A minibinder for adenosylhomocysteine nucleosidase

This site on the adenosylhomocysteine nucleosidase of Erysipelotrichaceae poses a problem of mixed chemistry. Much of it is built from loops, where nonpolar side chains lie among charged groups and exposed backbone. A partner must cover the greasy patches while compensating the polar groups that it strips of water.

The target sequence is: MIAVIAAMDLEVTAITEIMDRVCKHTHSGIDFYEGSIYDKELLVMKSGVGKGNAAMATTILMENYPIDAVINIGTAGGLREEQDILDAVVSERVVQYDMDTSAVDGEEGIGLYFDANQELLERCQQALEHLKVKVHCGLIASGDQFVARNDQLQMILTKFPQSVCAEMEAGAIAQVCTHYHKPFVVMRSLSDVAVKENSHMDFCEYAQKASERSAALCKELFR

The starting binder, 65 residues long, is: QMARFRRLAGQLQTFDTMHLVFAARRKRRKRMKRDGEDTNKMPVLNDAEFEHLLDMMEKYIRMLQ

Predicted starting complex, target first:
């Protein structure tokens, strides 16, 4: 069974609308939508906001369902000048940029890293290319803050210069998947590009298009 | 404005509300940079910008229905 962990209600709705025989079930206060696409079973759920909620929700997932792989979808802030709104990011690695044990571990304690599954990355990349979506593969910077101020942005760019996007849940999801020895991949749609001045999209327009893309990706991956 | 915000936010999951608010603040931060204001300060919406946020929240709620 493959789990799709989403960020927004609109994403969950877009995916459940293309699923067959959708059944809602609640475990420990977390809603799960079980069904199929092309007769292949999947489970759709939300992570909640931030690392604590995402770790809790992903653990409840692992304890109640026989999960083979995890795909995390949602939004992210782009960190590269060549990126555009609605471009996709697919994880090679994830770093919890707000984890710092350097007082004990020295330089190796700056950030906590997790490797995404290479086969899942390649499948996502191929599916997105088929859908004519521009894809950026790389490092996802994950931490418990909305990056709204320039000093927050500059800290990430300075300490983790290889980062292609920033968001708030993937690091916790990756950590739980790694603990349970389950492969994962993160695919996020850019809601902004923090380093660019000139791009803007109405959030409702963005959310509609990103959610439609997430549903299309699921169909392509399960084909 | 705040009473309307609380009512609309009560119809949304926290994550969805936060994304709507963040989008509005990101737009404000870009205007602050264009106008030479300090972008290390939290972007604060003026009355017109806040009203626009409320309209976007209402539109988003309708999209979920």

All structures and outcomes here are computed from a structural model and, though plausible, have not been verified by measurement. Each mutant is made from the running best, initially the starting binder, and is compared with it.

1. Asn40His alters a binder loop residue that rests against target Asp151 and hydrogen-bonds to its backbone. The mutant is predicted to lose affinity and is set aside. The model gives it no reliable pose, so any explanation is tentative, but a histidine ring may be unable to reproduce the bond made by the smaller amide.

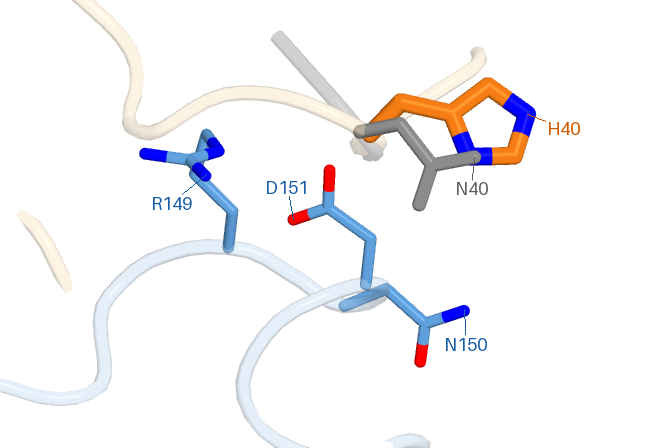
Asn40His overlaid on the earlier pose near target Arg149, Asn150 and Asp151, with the old side chain gray, the new one orange and target residues blue. In every panel, a dashed line is a polar contact in that particular model; the text follows the consensus of the predictions, so the two can differ.

2. Asn40Arg/Lys59His changes the same loop residue along with a helix 3 lysine that lies against target Cys204. The computed affinity declines, and neither mutation is kept. The pose is again uncertain. Losing Asn40 could account for the result, although His59 may contribute.

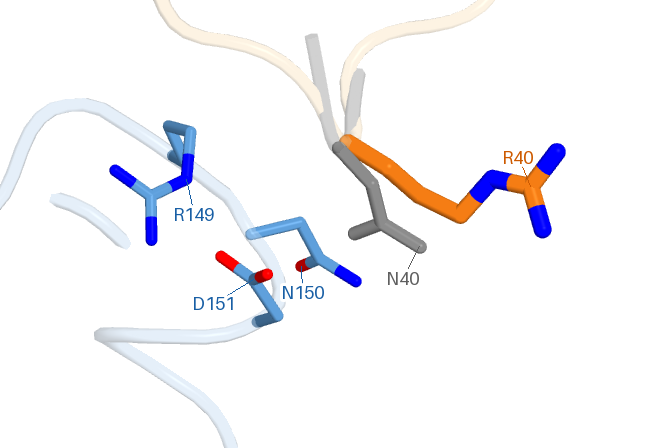
Asn40Arg overlaid on the earlier pose, beside target Arg149, Asn150 and Asp151.

3. His19Asn/Phe22Arg alters helix 2, where His19 hydrogen-bonds to target Thr75 and touches Phe203, and the binder's Phe22 covers target Phe146 and Val147. The predicted strength of binding shrinks sharply, so the starting binder stays. The new contacts cannot be assigned with confidence. Placing a charge on a nonpolar patch is plausibly costly, but the two effects cannot be separated.

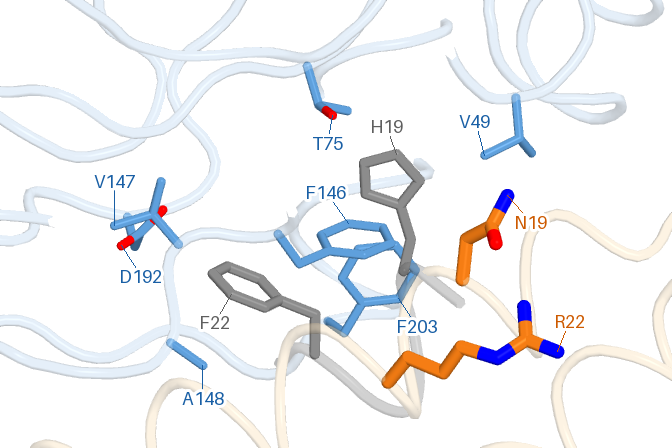
His19Asn/Phe22Arg overlaid on the earlier pose, with target residues including Thr75, Phe146, Val147 and Phe203.

4. Phe15Ser removes a helix 2 ring that contacts target Ala7, Met8, Gly48, Val49 and Glu169. The mutant's modelled hold on the target is firmer, and it becomes the running best. Ser15 hydrogen-bonds to target Lys46, which also gains a salt bridge from binder Asp16. Binder Arg29 now reaches target Ala148, while binder His19 leaves target Thr75. Despite its contacts, the ring may have been too bulky for this partly polar spot.

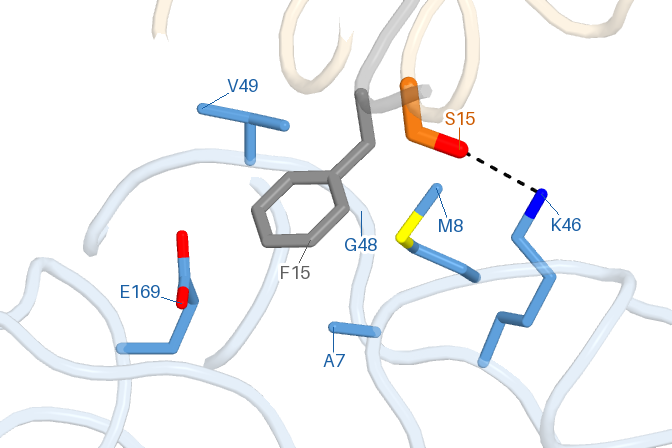
Phe15Ser among target Ala7, Met8, Lys46, Gly48, Val49 and Glu169.

5. Ser15Ala deletes the hydroxyl that bonds to target Lys46. In this model, the binder appears about as good as before, and Ser15 is retained. Alanine only grazes target Ala7 and Val49, and the contacts just gained by binder Asp16 and Arg29 disappear. The benefit of replacing phenylalanine therefore probably owes more to small size than to the hydrogen bond.

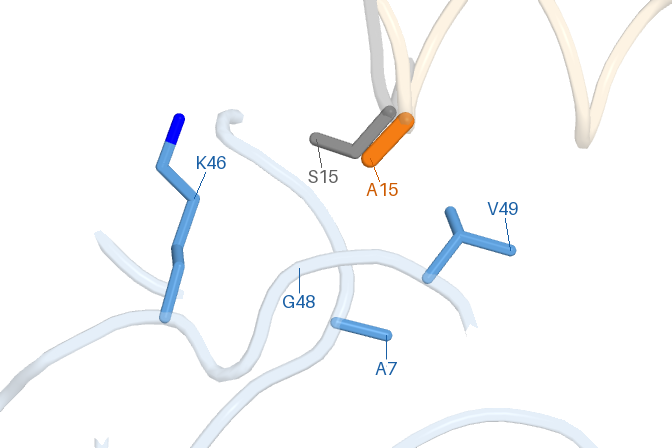
Ser15Ala beside target Ala7, Lys46, Gly48 and Val49.

6. Lys30Ala/Asn40His revisits the loop contact with target Asp151 and removes a helix 2 lysine that pairs with target Asp192 and bonds to the backbone of Val193 and Lys196. The mutant is predicted to be a worse binder than the running best and is dropped. Ala30 makes no lasting contact, His40 merely brushes target residues 149 to 151, and binder Arg29 loses its bond to the backbone of target Ala194. Since Asn40His is unfavorable alone, the lysine's share of the loss is unclear.

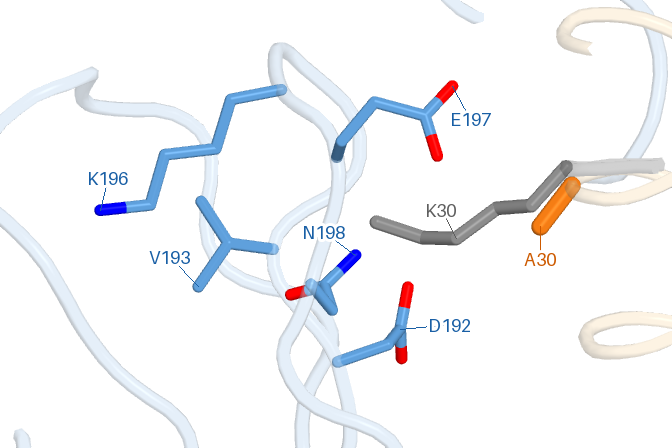
Lys30Ala near target Asp192, Val193, Lys196, Glu197 and Asn198.

7. Asp16Asn/Leu20Trp changes two helix 2 residues. The aspartate touches target Met8, pairs with Lys46 and bonds to the backbone of Asp9, despite their like charges, while the leucine meets target Phe203. The mutant is predicted to lose much of its affinity and is not kept. No dependable pose emerges. Tryptophan may crowd the interface, or the lost salt bridge may outweigh any relief of repulsion.

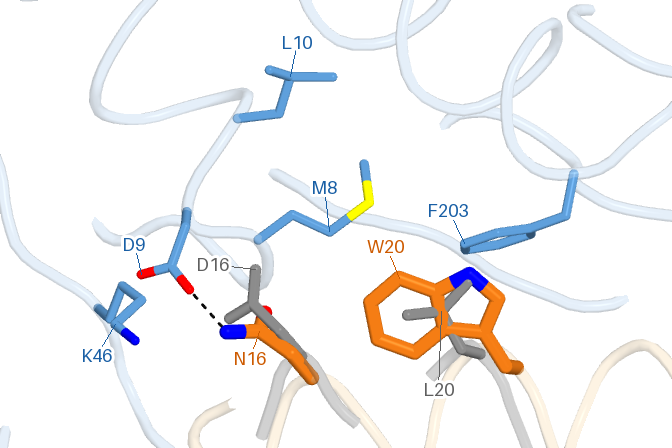
Asp16Asn/Leu20Trp with target Met8, Asp9, Leu10, Lys46 and Phe203.

8. Met56Gln replaces a helix 3 residue lying against target Asp202 and Cys204. The computed affinity improves, and Gln56 is carried forward. It preserves both contacts and adds hydrogen bonds to the backbone of target Phe203 and Cys204. Elsewhere, binder His19 meets target Phe203, binder Arg25 meets target Phe146, and binder Lys27 pairs with target Asp202. Glutamine has about the reach of methionine, and its amide likely satisfies backbone groups that a thioether serves poorly.

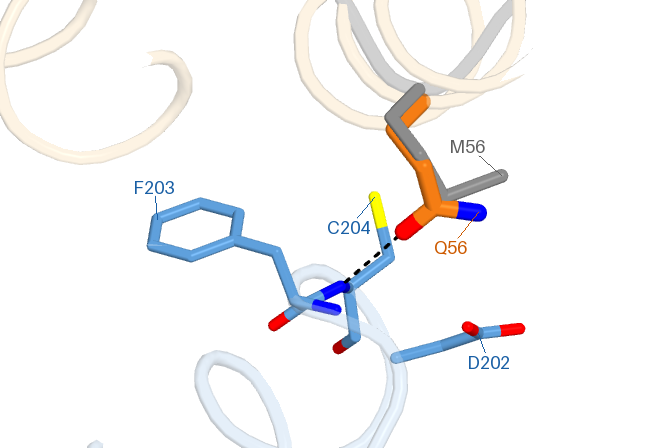
Met56Gln against target Asp202, Phe203 and Cys204.

9. Lys30Leu/Leu64Phe replaces the lysine, here bonded to the backbone of target Val193, Lys196 and Ser199, and a helix 3 leucine seated on target Asp9 and Leu10. The predicted strength of binding shrinks, leaving the running best unchanged. Leu30 scarcely reaches target Lys196, and Phe64 only skims target Asp9, Leu10 and Thr13, although binder Lys27 gains contact with target His200. Lost hydrogen bonds, a poorly fitting ring or both may be responsible.

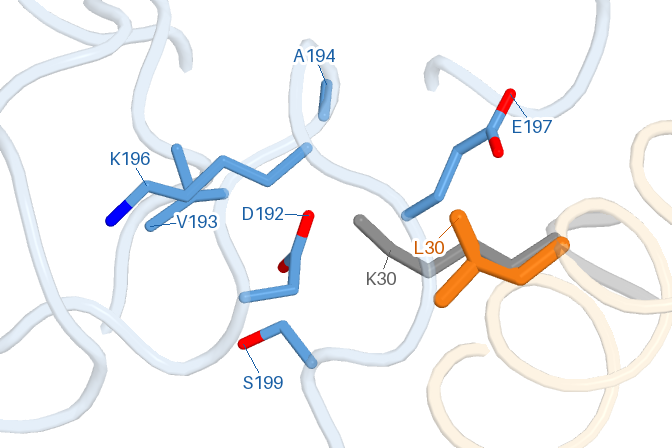
Lys30Leu beside target residues including Val193, Lys196 and Ser199.

10. Phe22His/Arg29Pro alters helix 2, where the phenylalanine now contacts target Val49, Phe146 and Met168, and the arginine touches target Ala148 and bonds to Asn150 and the Ala194 backbone. The mutant's modelled hold is far looser, and it is discarded. His22 keeps only target Phe146, and Pro29 has no stable partner. Binder Gln56 gains a bond to target Asp202, but binder Arg25 and Lys30 both lose contacts. Proline, which lacks a backbone NH, may distort the helix, and the more polar ring at position 22 may add to the cost.

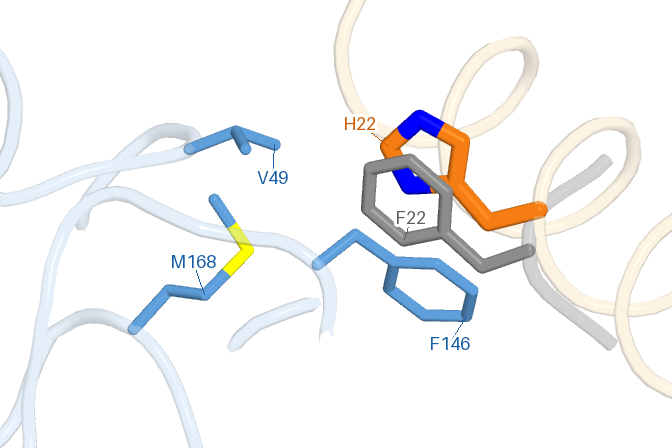
Phe22His with target Val49, Phe146 and Met168.

11. Met18Leu exchanges a helix 2 side chain that rests on target Val49. In this model, the mutation appears to leave binding no better or worse, and Met18 stays. Leucine makes the same contact, suggesting that either nonpolar side chain suffices.

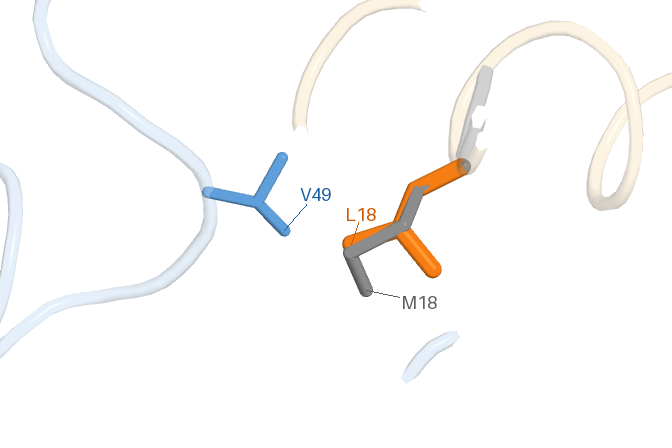
Met18Leu next to target Val49.

12. Gln13Ser/Ala23Phe shortens a loop residue in glancing contact with target Asp9 and Lys46, and enlarges a helix 2 residue that touches target Phe203. The mutant is predicted to be a better binder than the running best and takes its place. Ser13 hydrogen-bonds to both Asp9 and Lys46, while Phe23 spreads across target Ser191, Asp202, Phe203 and Tyr206. Among other shifts, binder Ser15 and Lys27 gain bonds to the target backbone, and binder Asp16 and Lys27 lose salt bridges. Either the well-placed hydroxyl or the space-filling ring could explain the gain.

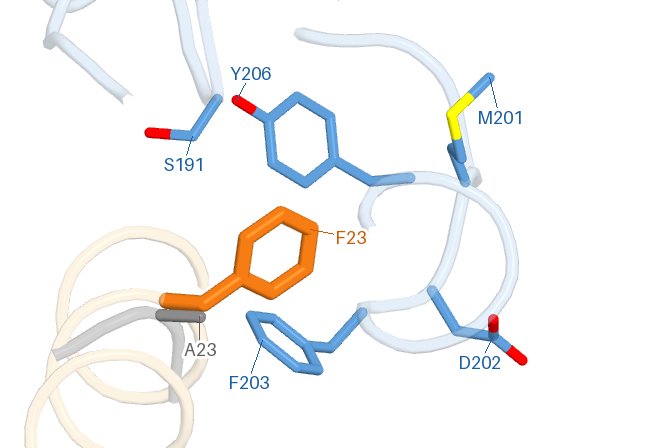
Ala23Phe among target Ser191, Met201, Asp202, Phe203 and Tyr206.

13. Phe22Ile/Arg29Ala replaces the ring lying on target Phe146 and Met168, and the arginine now bonded to the backbone of target Ala148 and Ala194. The mutant is predicted to gain affinity, and both mutations are kept. Ile22 holds on to target Phe146, whereas Ala29 hardly meets target Ala148. Binder Met18 reaches Phe146, binder Arg26 leaves that ring and bonds to the backbone of target Val147, and binder Ser15 and His19 lose contacts with target Ala7. The smaller side chains may let their neighbors settle more favorably. Evidently neither original residue is essential, which suggests that mutant 10 suffers from what it introduces.

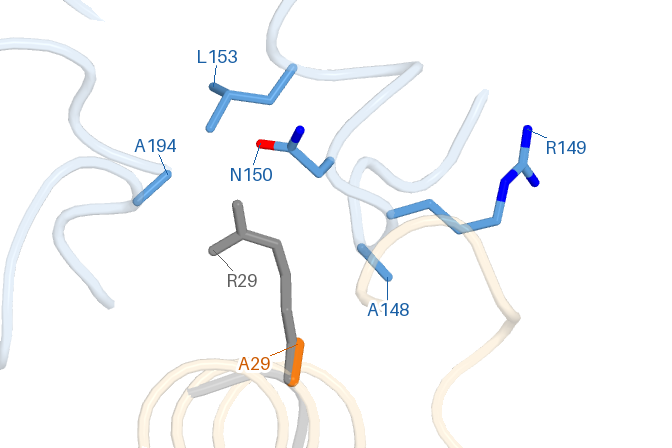
Arg29Ala near target Ala148, Arg149, Asn150, Leu153 and Ala194.

14. Gln56Met removes the amide bonded to the backbone of target Phe203 and Cys204. The computed affinity declines, so Gln56 remains. Methionine still lies against target Asp202 and Cys204, and binder His19 regains target Ala7, but the backbone bonds are gone. This reversal supports the inference that they give glutamine its advantage.

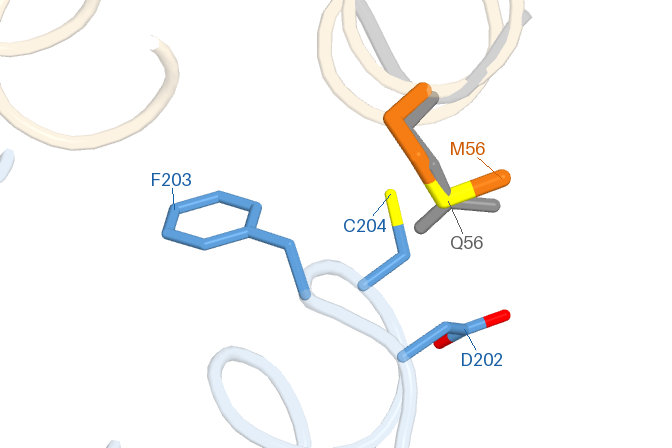
Gln56Met against target Asp202, Phe203 and Cys204.

15. His52Asn changes a helix 3 residue that hydrogen-bonds to target Asp202. The predicted strength of binding persists at about the same level, and His52 is retained. Asparagine finds no steady partner on the target, so the histidine's bond probably adds little.

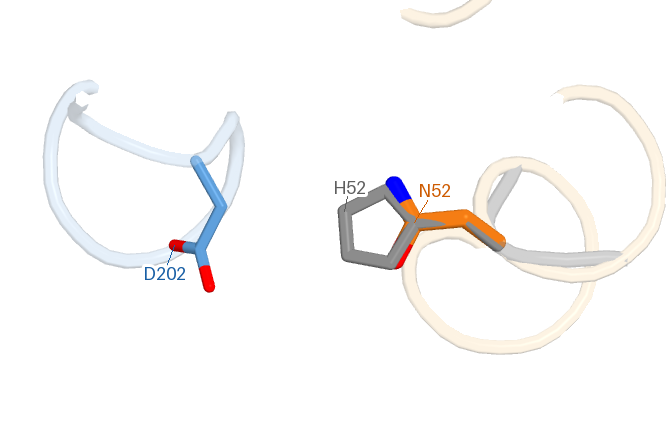
His52Asn near target Asp202.

The best design overall is mutant 13, which carries Gln13Ser/Phe15Ser/Phe22Ile/Ala23Phe/Arg29Ala/Met56Gln. It is predicted to bind far better than the starting binder, and its interface is modelled with confidence.

Its sequence is: QMARFRRLAGQLSTSDTMHLVIFARRKRAKRMKRDGEDTNKMPVLNDAEFEHLLDQMEKYIRMLQ

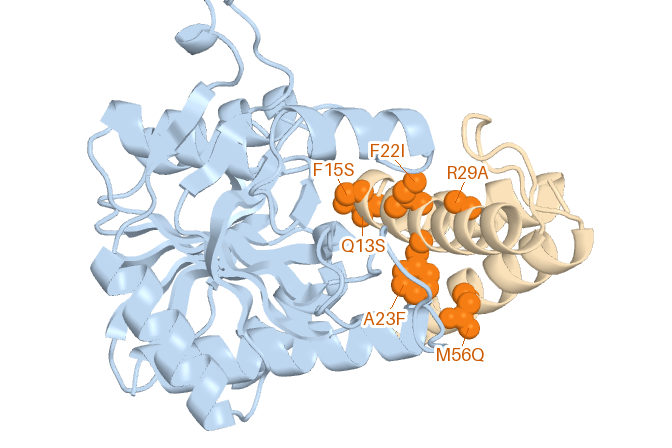
The whole final complex, with the target pale blue, the binder pale orange and the side chains that differ from the start as orange spheres.

Against this target, the predictions favor nonpolar packing from helix 2, surrounded by hydrogen bonds to the target's backbone. Methionine or leucine at binder position 18 covers target Val49, Ile22 covers target Phe146, and His19, Leu20 and Phe23 gather around target Phe203. The clearest preferences, each isolated by single mutations, are a small residue at binder position 15, glutamine at 56 for the backbone of target Phe203 and Cys204, and asparagine at 40 for that of target Asp151. Ser13 with Phe23, and Ile22 with Ala29, are supported only as pairs, and the case for keeping binder Lys30 also rests on double mutants.

The predictions disfavor phenylalanine at binder position 15, histidine at 40 and methionine at 56. With less certainty, because these changes come paired with others, they warn against proline within helix 2, charged or polar residues at 22, asparagine at 16 or 19, and large rings at 20 or 64.